User: The target is the tyrosine specific protein phosphatases domain-containing protein from Levilinea saccharolytica.

Target sequence: MEPCSNPLPFPKTYWVLPGRLLAGPHPGSQDPTVTDQQLHALLDCGVRSILNLQEAAEMDQADPPYAPYWLRLQELTDARGLAFRWQRHPIPDYTAPTPQDMRRILDALDGALASEGAVYLHCWGGVGRTGTVVGCFLARRGLAVGEEALQLLNQLRQVIPNARSAPESEAQIALVRAWPIGA

Starting minibinder: QRYRLSGGSAEDLADLAQEILYQVAQQNKKSPSPANRRMIKRLRKFFRDLRANRSISGADAARALREILSQ

Computed backbone of the complex, before any changes:
């Protein structure tokens, strides 16, 4: 049993809002058994919505190829009789979205959080693009702003053994640092 | 094998193409063939082209994918 509050469904995930907003890496694997285990774990911890920050076909060069995890997710949610929403809000890898695009992403995240269940927010590694959105979300919600938002983001990630500093690029860090409270 | 190319964005078509790539790669692993290897290469080029032109229309993406699948 985890001695902390909420259990984590698989490695490199972390709760931004306990039981409500989970962040982490791409949940699919080249091994379909691992994909099934991780998708079941997301559903079991209450996730009912996913915002995927990856571009379509971002992983098109992988060998072996990845199966689209959302097709398997649809099968699993149908079998459980669960309503589930999957959305793509793509950010090119290593880039920061424009302020306008970030506002759109945060609005979509707020909309998903207004529904029942938890929301899973992810990119590929859960560090750069996901960290950028989480950092700006902390400022939107008034939980931390500027350098404190970067600090809180990385504190939340401390549940990950040997966690990398998030986000990744200078542009991503600058966007979080500059994001106004409430925006 | 059934492929729907009904409307939507270039991103929706890329997701469909990724599903097709996975299925063809699985078939090629079971029974290697020059046709499947060619299809894999063409689909991967399609993805690179989409990444190089993020503003491509859904109609243009659909046309490109149809040409790949018709061979």
């Amino acid at each position: 049993m985890e001695p902390c509050s909420n259990p984590l469904p698989f490695p490199k995930t972390y709760w931004v809002l306990p039981g409500r907003l989970l962040a982490g890496p791409h949940p699919g694997s080249q091994d379909p058994t691992v994909t099934d285990q991780q998708l079941h774990a997301l559903l079991d911890c209450g996730v009912r919505s996913i915002l995927n920050l990856q571009e379509a076909a971002e992983m098109d060069q992988a060998d072996p190829p990845y199966a689209p995890y959302w097709l398997r997710l649809q099968e699993l949610t149908d079998a459980r009789g669960l309503a589930f929403r999957w959305q793509r809000h793509p950010i090119p890898d290593y880039t920061a979205p424009t302020p306008q695009d970030m506002r759109r992403i945060l609005d979509a995240l707020d909309g998903a959080l207004a529904s029942e269940g938890a929301v899973y927010l992810h990119c590929w590694g859960g560090v750069g693009r996901t960290g950028t959105v989480v950092g700006c979300f902390l400022a939107r919600r008034g939980l931390a702003v500027g350098e404190e938002a970067l600090q809180l983001l990385n504190q939340l990630r401390q549940v990950i053994p040997n966690a990398r500093s998030a986000p990744e690029s200078e542009a991503q860090i600058a966007l979080v640092r500059a994001w106004p409270i409430g925006a | 094998q059934r492929y729907r190319l009904s409307g939507g964005s270039a991103e929706d078509l890329a997701d469909l193409a990724q599903e097709i790539l996975y299925q063809v790669a699985q078939q090629n692993k079971k029974s290697p063939s020059p046709a499947n290897r060619r299809m894999i290469k063409r689909l991967r080029k399609f993805f690179r082209d989409l990444r190089a032109n993020r503003s491509i229309s859904g109609a243009d993406a659909a046309r490109a994918l149809r040409e790949i699948l018709s061979q």

All structures and changes in binding discussed here are computer predictions, with no laboratory measurement behind them.

The first candidate carries E11Y and L21A. In the binder's first helix, Glu11 rests against the target's Ala56 and Leu21 against its Pro65. What happens to binding?

Reply: It probably deteriorates sharply, and no reliable bound arrangement emerges. Tyrosine may crowd the space near Ala56, or alanine may be too small to reach Pro65, but the two effects can't be separated. The starting design remains the template, the best design so far.

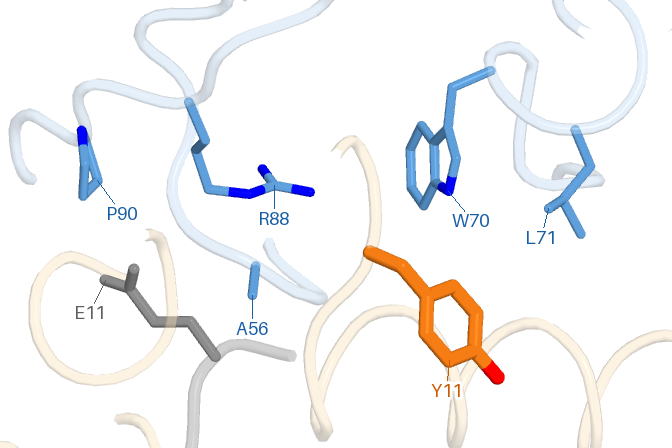
E11Y laid onto the starting pose near target Ala56, Arg88 and Pro90, with the old side chain gray, the new one orange and target residues blue. Dashes in these pictures mark polar contacts in a single prediction; the text counts only contacts that most of the models share.

User: Binder Asp15, in the same helix, lies against target Trp70 and forms a salt bridge with target Arg88. How does D15Q compare with the template?

Reply: It is predicted to outperform it. Gln15 keeps the Trp70 contact, reaches the target's Trp86 and hydrogen-bonds to Arg88. Elsewhere, binder Glu11 trades packing on Ala56 for a hydrogen bond to its backbone and settles against Arg88 and Pro90, while binder Gln18 loses a hydrogen bond to the backbone of target Tyr66. The longer, neutral side chain seems to suit a site that is both aromatic and polar. D15Q joins the template.

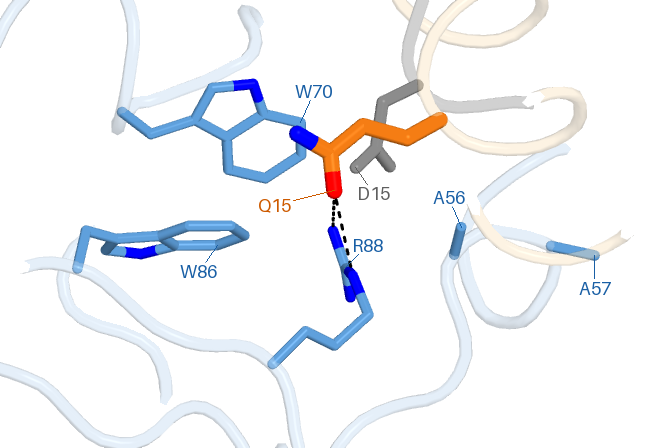
D15Q with target Trp70, Trp86 and Arg88.

User: Phe47, in the binder's second helix, covers the target's Ala57 and Asp60. Does the binder do better with F47L?

Reply: No, predicted binding is much worse, with no convincing placement on the target. Leucine is also hydrophobic, but it may cover this loop less well than a broad, flat ring. Phe47 stays.

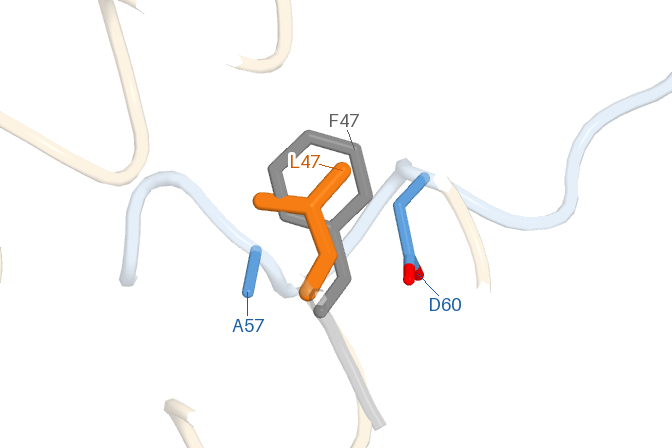
F47L laid onto the template's pose beside target Ala57 and Asp60.

User: One turn along, binder Arg51 hydrogen-bonds to the backbone of target Ala57 and forms a salt bridge with Asp60. What does R51L do to binding?

Reply: It probably weakens it greatly, and the complex can't be modelled with confidence. Leucine has neither a charge nor a side-chain hydrogen-bond donor, so it likely leaves this acidic loop without an important partner. The swap is dropped.

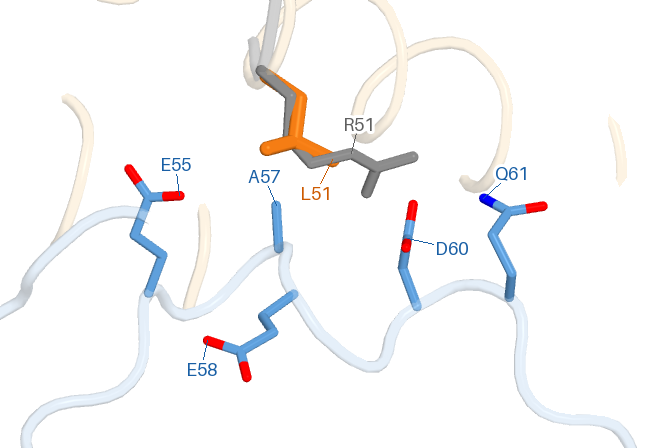
R51L laid onto the template's pose near target Glu55, Ala57 and Asp60.

User: Evaluate Q15V against the template, where the binder's Gln15 touches target Trp70 and Trp86 and hydrogen-bonds to Arg88.

Reply: It probably underperforms. Val15 sits against Trp70 and Arg88, but the hydrogen bond and the Trp86 contact are gone. A short, nonpolar side chain apparently does only part of glutamine's job, so Gln15 is kept.

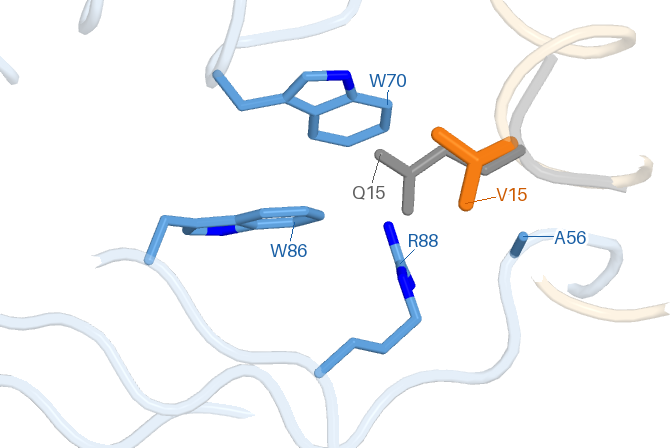
Q15V with target Trp70, Trp86 and Arg88.

User: In the first helix, binder Glu19 leans on the target's Pro68 and Leu71 and hydrogen-bonds to Trp70. Is binding better with E19D?

Reply: No, it is predicted to be far worse. Asp19 retains only the Leu71 contact, and binder Glu11 ends up near the target's Glu55, another negative charge. The charge at position 19 is unchanged, so the likely problem is reach: aspartate is one carbon shorter. The template keeps Glu19.

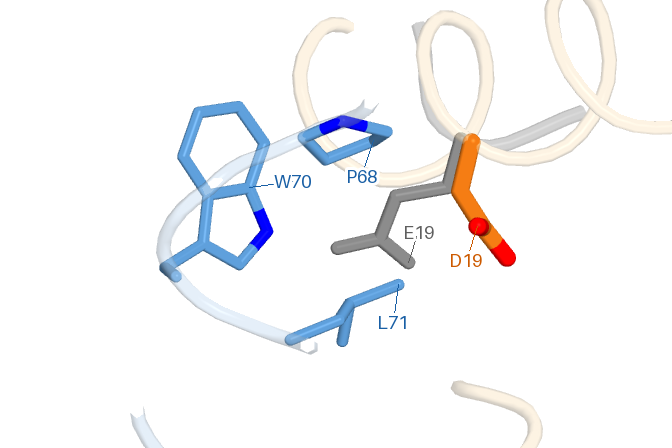
E19D with target Pro68, Trp70 and Leu71.

User: Arg44, in the binder's second helix, hydrogen-bonds to the backbone of target Asp60 and Ala62. What happens with R44N?

Reply: Binding probably stays level. Yet Asn44 makes no lasting contact with the target, binder Tyr22 loses touch with target Pro65, and Glu11 again approaches Glu55. The contacts don't explain why this costs so little, though it suggests that Arg44's hydrogen bonds are dispensable. With no gain, the template is unchanged.

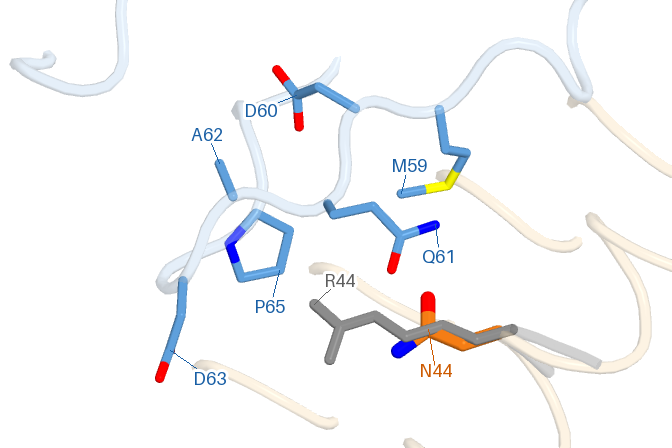
R44N near target Asp60, Gln61 and Ala62.

User: Binder Tyr22, in the first helix, lies along the target loop from Pro65 to Pro68, and Arg44 has those backbone hydrogen bonds. How does a candidate with Y22M and R44Q compare?

Reply: It probably falls far below the template, and its position on the target is uncertain. Since asparagine is tolerated at 44, suspicion falls on Y22M, as a flexible methionine may fit against prolines less well than a ring. Neither swap is tested alone, however, and neither is kept.

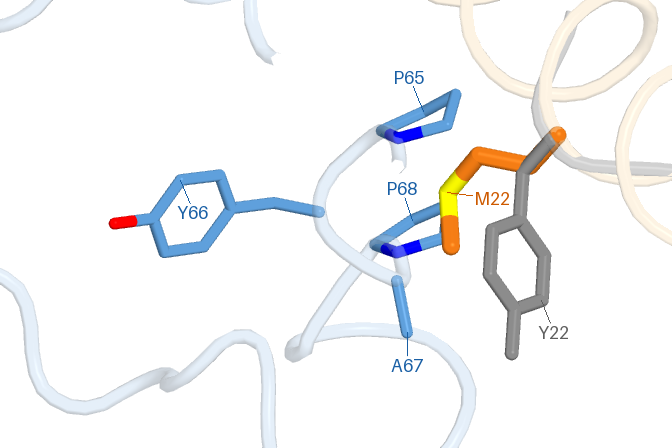
Y22M laid onto the template's pose beside target Pro65, Tyr66, Ala67 and Pro68.

User: Binder Gln18, in the first helix, touches target Trp70, and Phe47 covers Ala57 and Asp60. Do Q18W and F47Y together give better binding?

Reply: No, the prediction is much worse and offers no trustworthy complex. Both swaps add bulk near the same target loop, so crowding is plausible, but either could be responsible. Both are discarded.

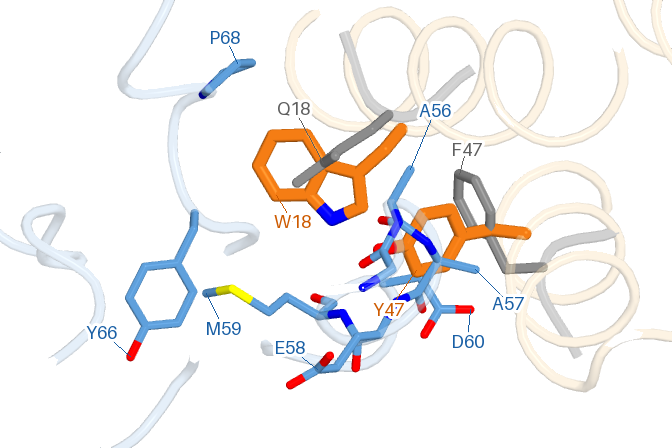
Q18W and F47Y laid onto the template's pose near target Ala57, Asp60, Tyr66 and Pro68.

User: Ala14, in the binder's first helix, only grazes target Ala56, while Arg44 bonds to the backbone of Asp60 and Ala62. What happens to binding with A14L and R44K?

Reply: It probably deteriorates. The binder shifts on the target, with Leu14 just brushing Ala56 and Ala57 and position 44 making a backbone hydrogen bond with target Gln61. Binder Arg48 also engages Gln61, while Leu21 leaves Pro65. The larger leucine may nudge the helix out of place, though the lysine could contribute too. The template stands.

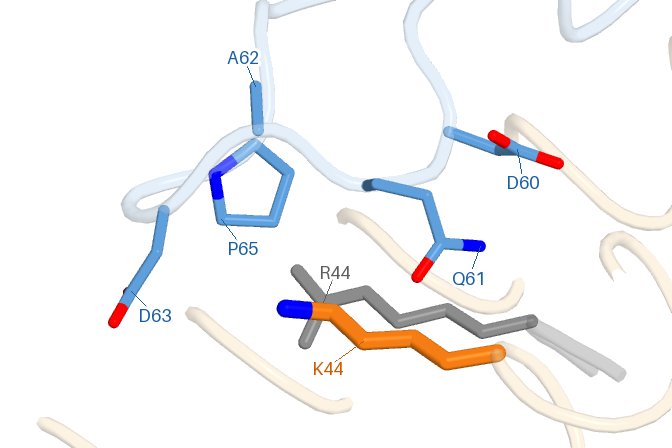
R44K with target Asp60, Gln61 and Ala62.

User: Evaluate R51H, which replaces the binder arginine that bonds to target Ala57's backbone and pairs with Asp60.

Reply: It is expected to underperform the template. His51 keeps the backbone hydrogen bond and rests on Ala57, but the salt bridge disappears. Tyr22 also loses Pro65, and Glu11 nears Glu55. Histidine is shorter and mostly uncharged, so together with the leucine result, this suggests that both the hydrogen bond and the positive charge matter. Arg51 stays.

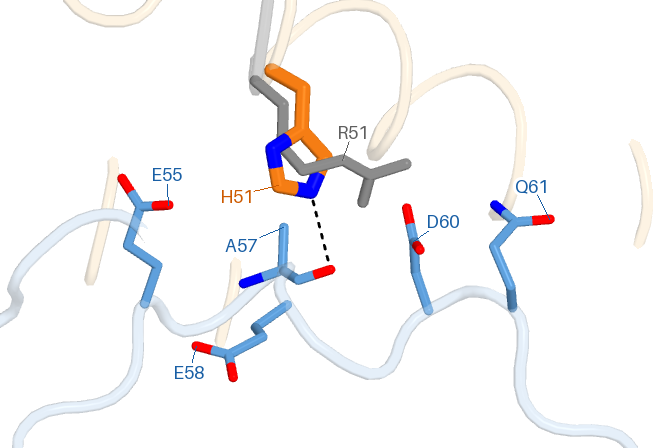
R51H with target Glu55, Ala57 and Asp60.

User: Binder Gln15 contacts the target's Trp70, Trp86 and Arg88, and Phe47 contacts its Ala57 and Asp60. Is a candidate with Q15M and F47V better?

Reply: No, it is predicted to be far worse, with no dependable binding mode. Methionine lacks glutamine's hydrogen-bonding amide, and valine is even smaller than leucine at 47. Either loss could matter, and neither swap goes forward.

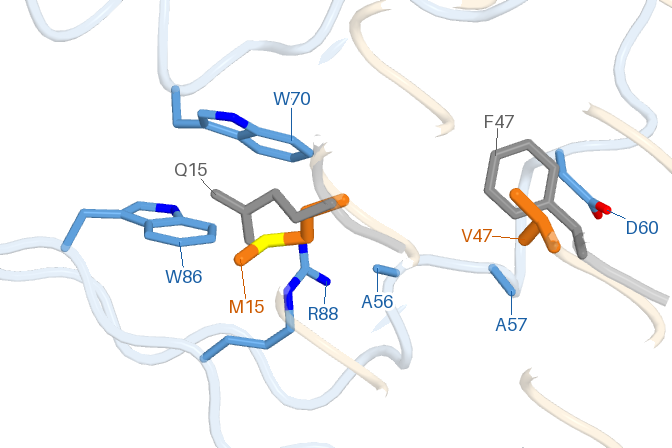
Q15M and F47V laid onto the template's pose near target Ala57, Asp60, Trp70, Trp86 and Arg88.

User: What happens with Q15Y and R51I, replacing the binder's glutamine by target Trp70, Trp86 and Arg88 and its arginine by Ala57 and Asp60?

Reply: Binding probably drops steeply, and the binder finds no clear place to sit. Isoleucine, like leucine, cannot make Arg51's polar interactions, which could be enough to explain it. That leaves little to conclude about tyrosine at 15. The template is unchanged.

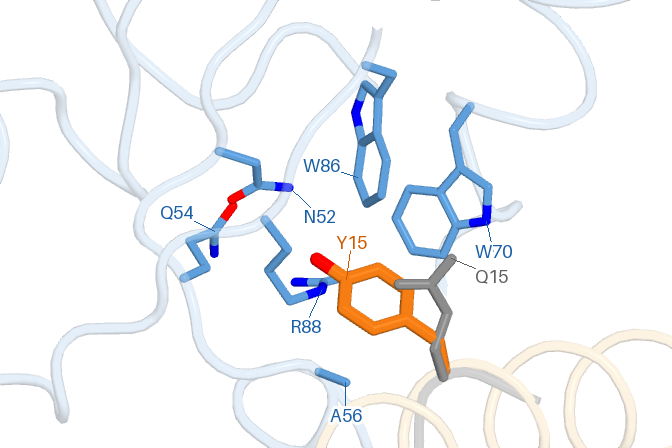
Q15Y laid onto the template's pose near target Trp70, Trp86 and Arg88.

User: Binder Gln18 rests on target Trp70, while Ile56, in a binder loop, has no consistent target contact. How does a candidate with Q18Y and I56T compare?

Reply: It probably outperforms the template by a wide margin. Tyr18 lies against the target's Ala57, Asp60, Pro68 and Trp70 and hydrogen-bonds to the backbone of Tyr66, while Thr56 stays clear of the target. Binder Glu19 gains packing on Trp70 and Glu11 on Ala56, although Glu11 also nears Glu55 and Leu21 leaves Pro65. A ring that fills this space and carries a hydroxyl is the likelier cause, but the swaps aren't tested separately. Both enter the template.

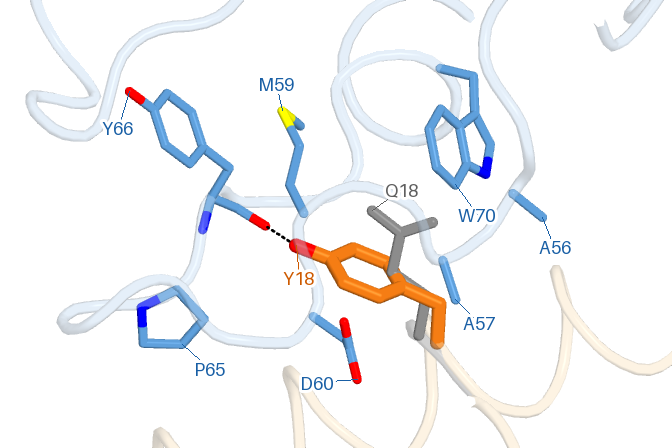
Q18Y with target Ala57, Asp60, Tyr66 and Trp70.

User: Leu13, in the binder's first helix, makes no stable contact with the target. Is binding better with L13V?

Reply: No, the prediction is about the same. Val13 doesn't engage the target either, which is probably why the smaller side chain makes little difference. Leu13 is retained.

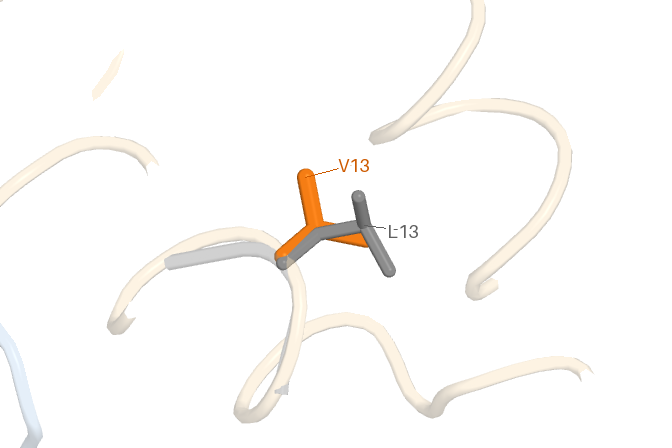
L13V, with no target residue near enough to be drawn.

User: Binder Ala10, in the first helix, has no regular target contact, and Phe47 still covers target Ala57 and Asp60. What do A10G and F47L do to this template?

Reply: Binding probably deteriorates. Gly10 stays off the target, and Leu47 does touch Ala57 and Asp60 this time. Arg51 gains packing on Ala57, but Tyr18 loses Ala57 and Pro68, and Leu21 loses its contact with Asp60. Phe47 may help seat its neighbours, in keeping with the earlier F47L result, although glycine could also loosen the helix. Neither swap is adopted.

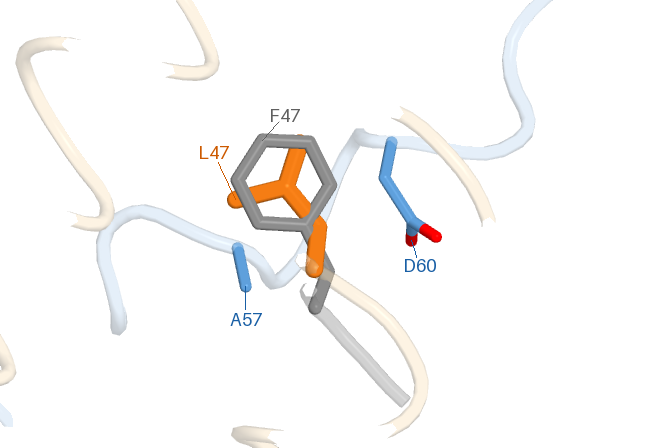
F47L with target Ala57 and Asp60.

User: Evaluate A25S with A59P. Ala25, in the binder's first helix, touches target Pro65, and Ala59, in its third helix, has no persistent target contact.

Reply: This candidate probably matches the template. Ser25 still touches Pro65, Pro59 stays away from the target, and Glu11 loses its packing on Ala56. Serine seems small enough to stand in for alanine here, but the pair brings no gain and isn't kept.

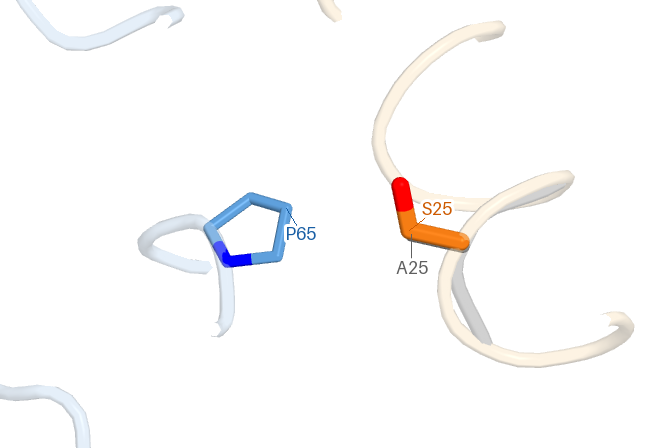
A25S beside target Pro65.

User: Which design is best overall, and what does this target want from a binder?

Reply: The best carries D15Q, Q18Y and I56T. It is predicted to bind far better than the starting design, with a confidently modelled interface.

Final sequence: QRYRLSGGSAEDLAQLAYEILYQVAQQNKKSPSPANRRMIKRLRKFFRDLRANRSTSGADAARALREILSQ

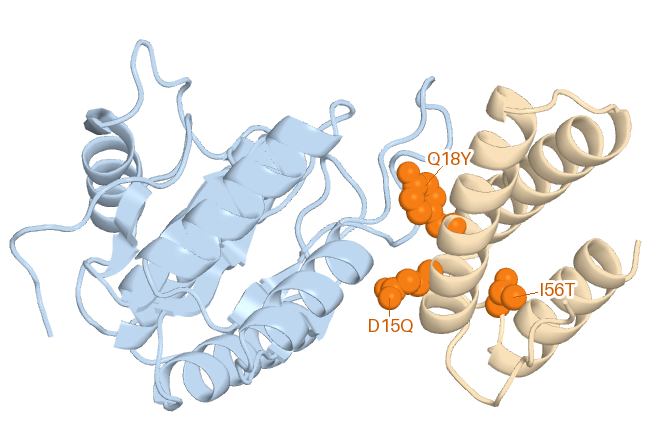
The final complex, with the target pale blue, the binder pale orange and side chains that differ from the start shown as orange spheres.

On the binder's first helix, the predictions favor glutamine at 15, to reach the target's Trp70 and Trp86 while hydrogen-bonding to Arg88, and the full length of glutamate at 19, against Pro68, Trp70 and Leu71. They also favor designs with tyrosine at 18, between Ala57, Asp60, Pro68 and Trp70, and at 22, along Pro65 to Pro68, though both positions were changed only alongside others.

On the second helix, they favor phenylalanine at 47 over the target's Ala57 and Asp60, and arginine at 51 to pair with Asp60. Binder Glu11, against Ala56, Arg88 and Pro90, and Arg54, paired with Glu55, extend the interface, but their individual worth is untested. Binder positions 13, 25, 44 and 59 tolerate some change.

The predictions argue against shortening the side chains at 15, 19 or 47, and against removing the positive charge at 51. Added bulk at 11 or 14, and tryptophan at 18, also warrant caution, although each appears only as part of a pair.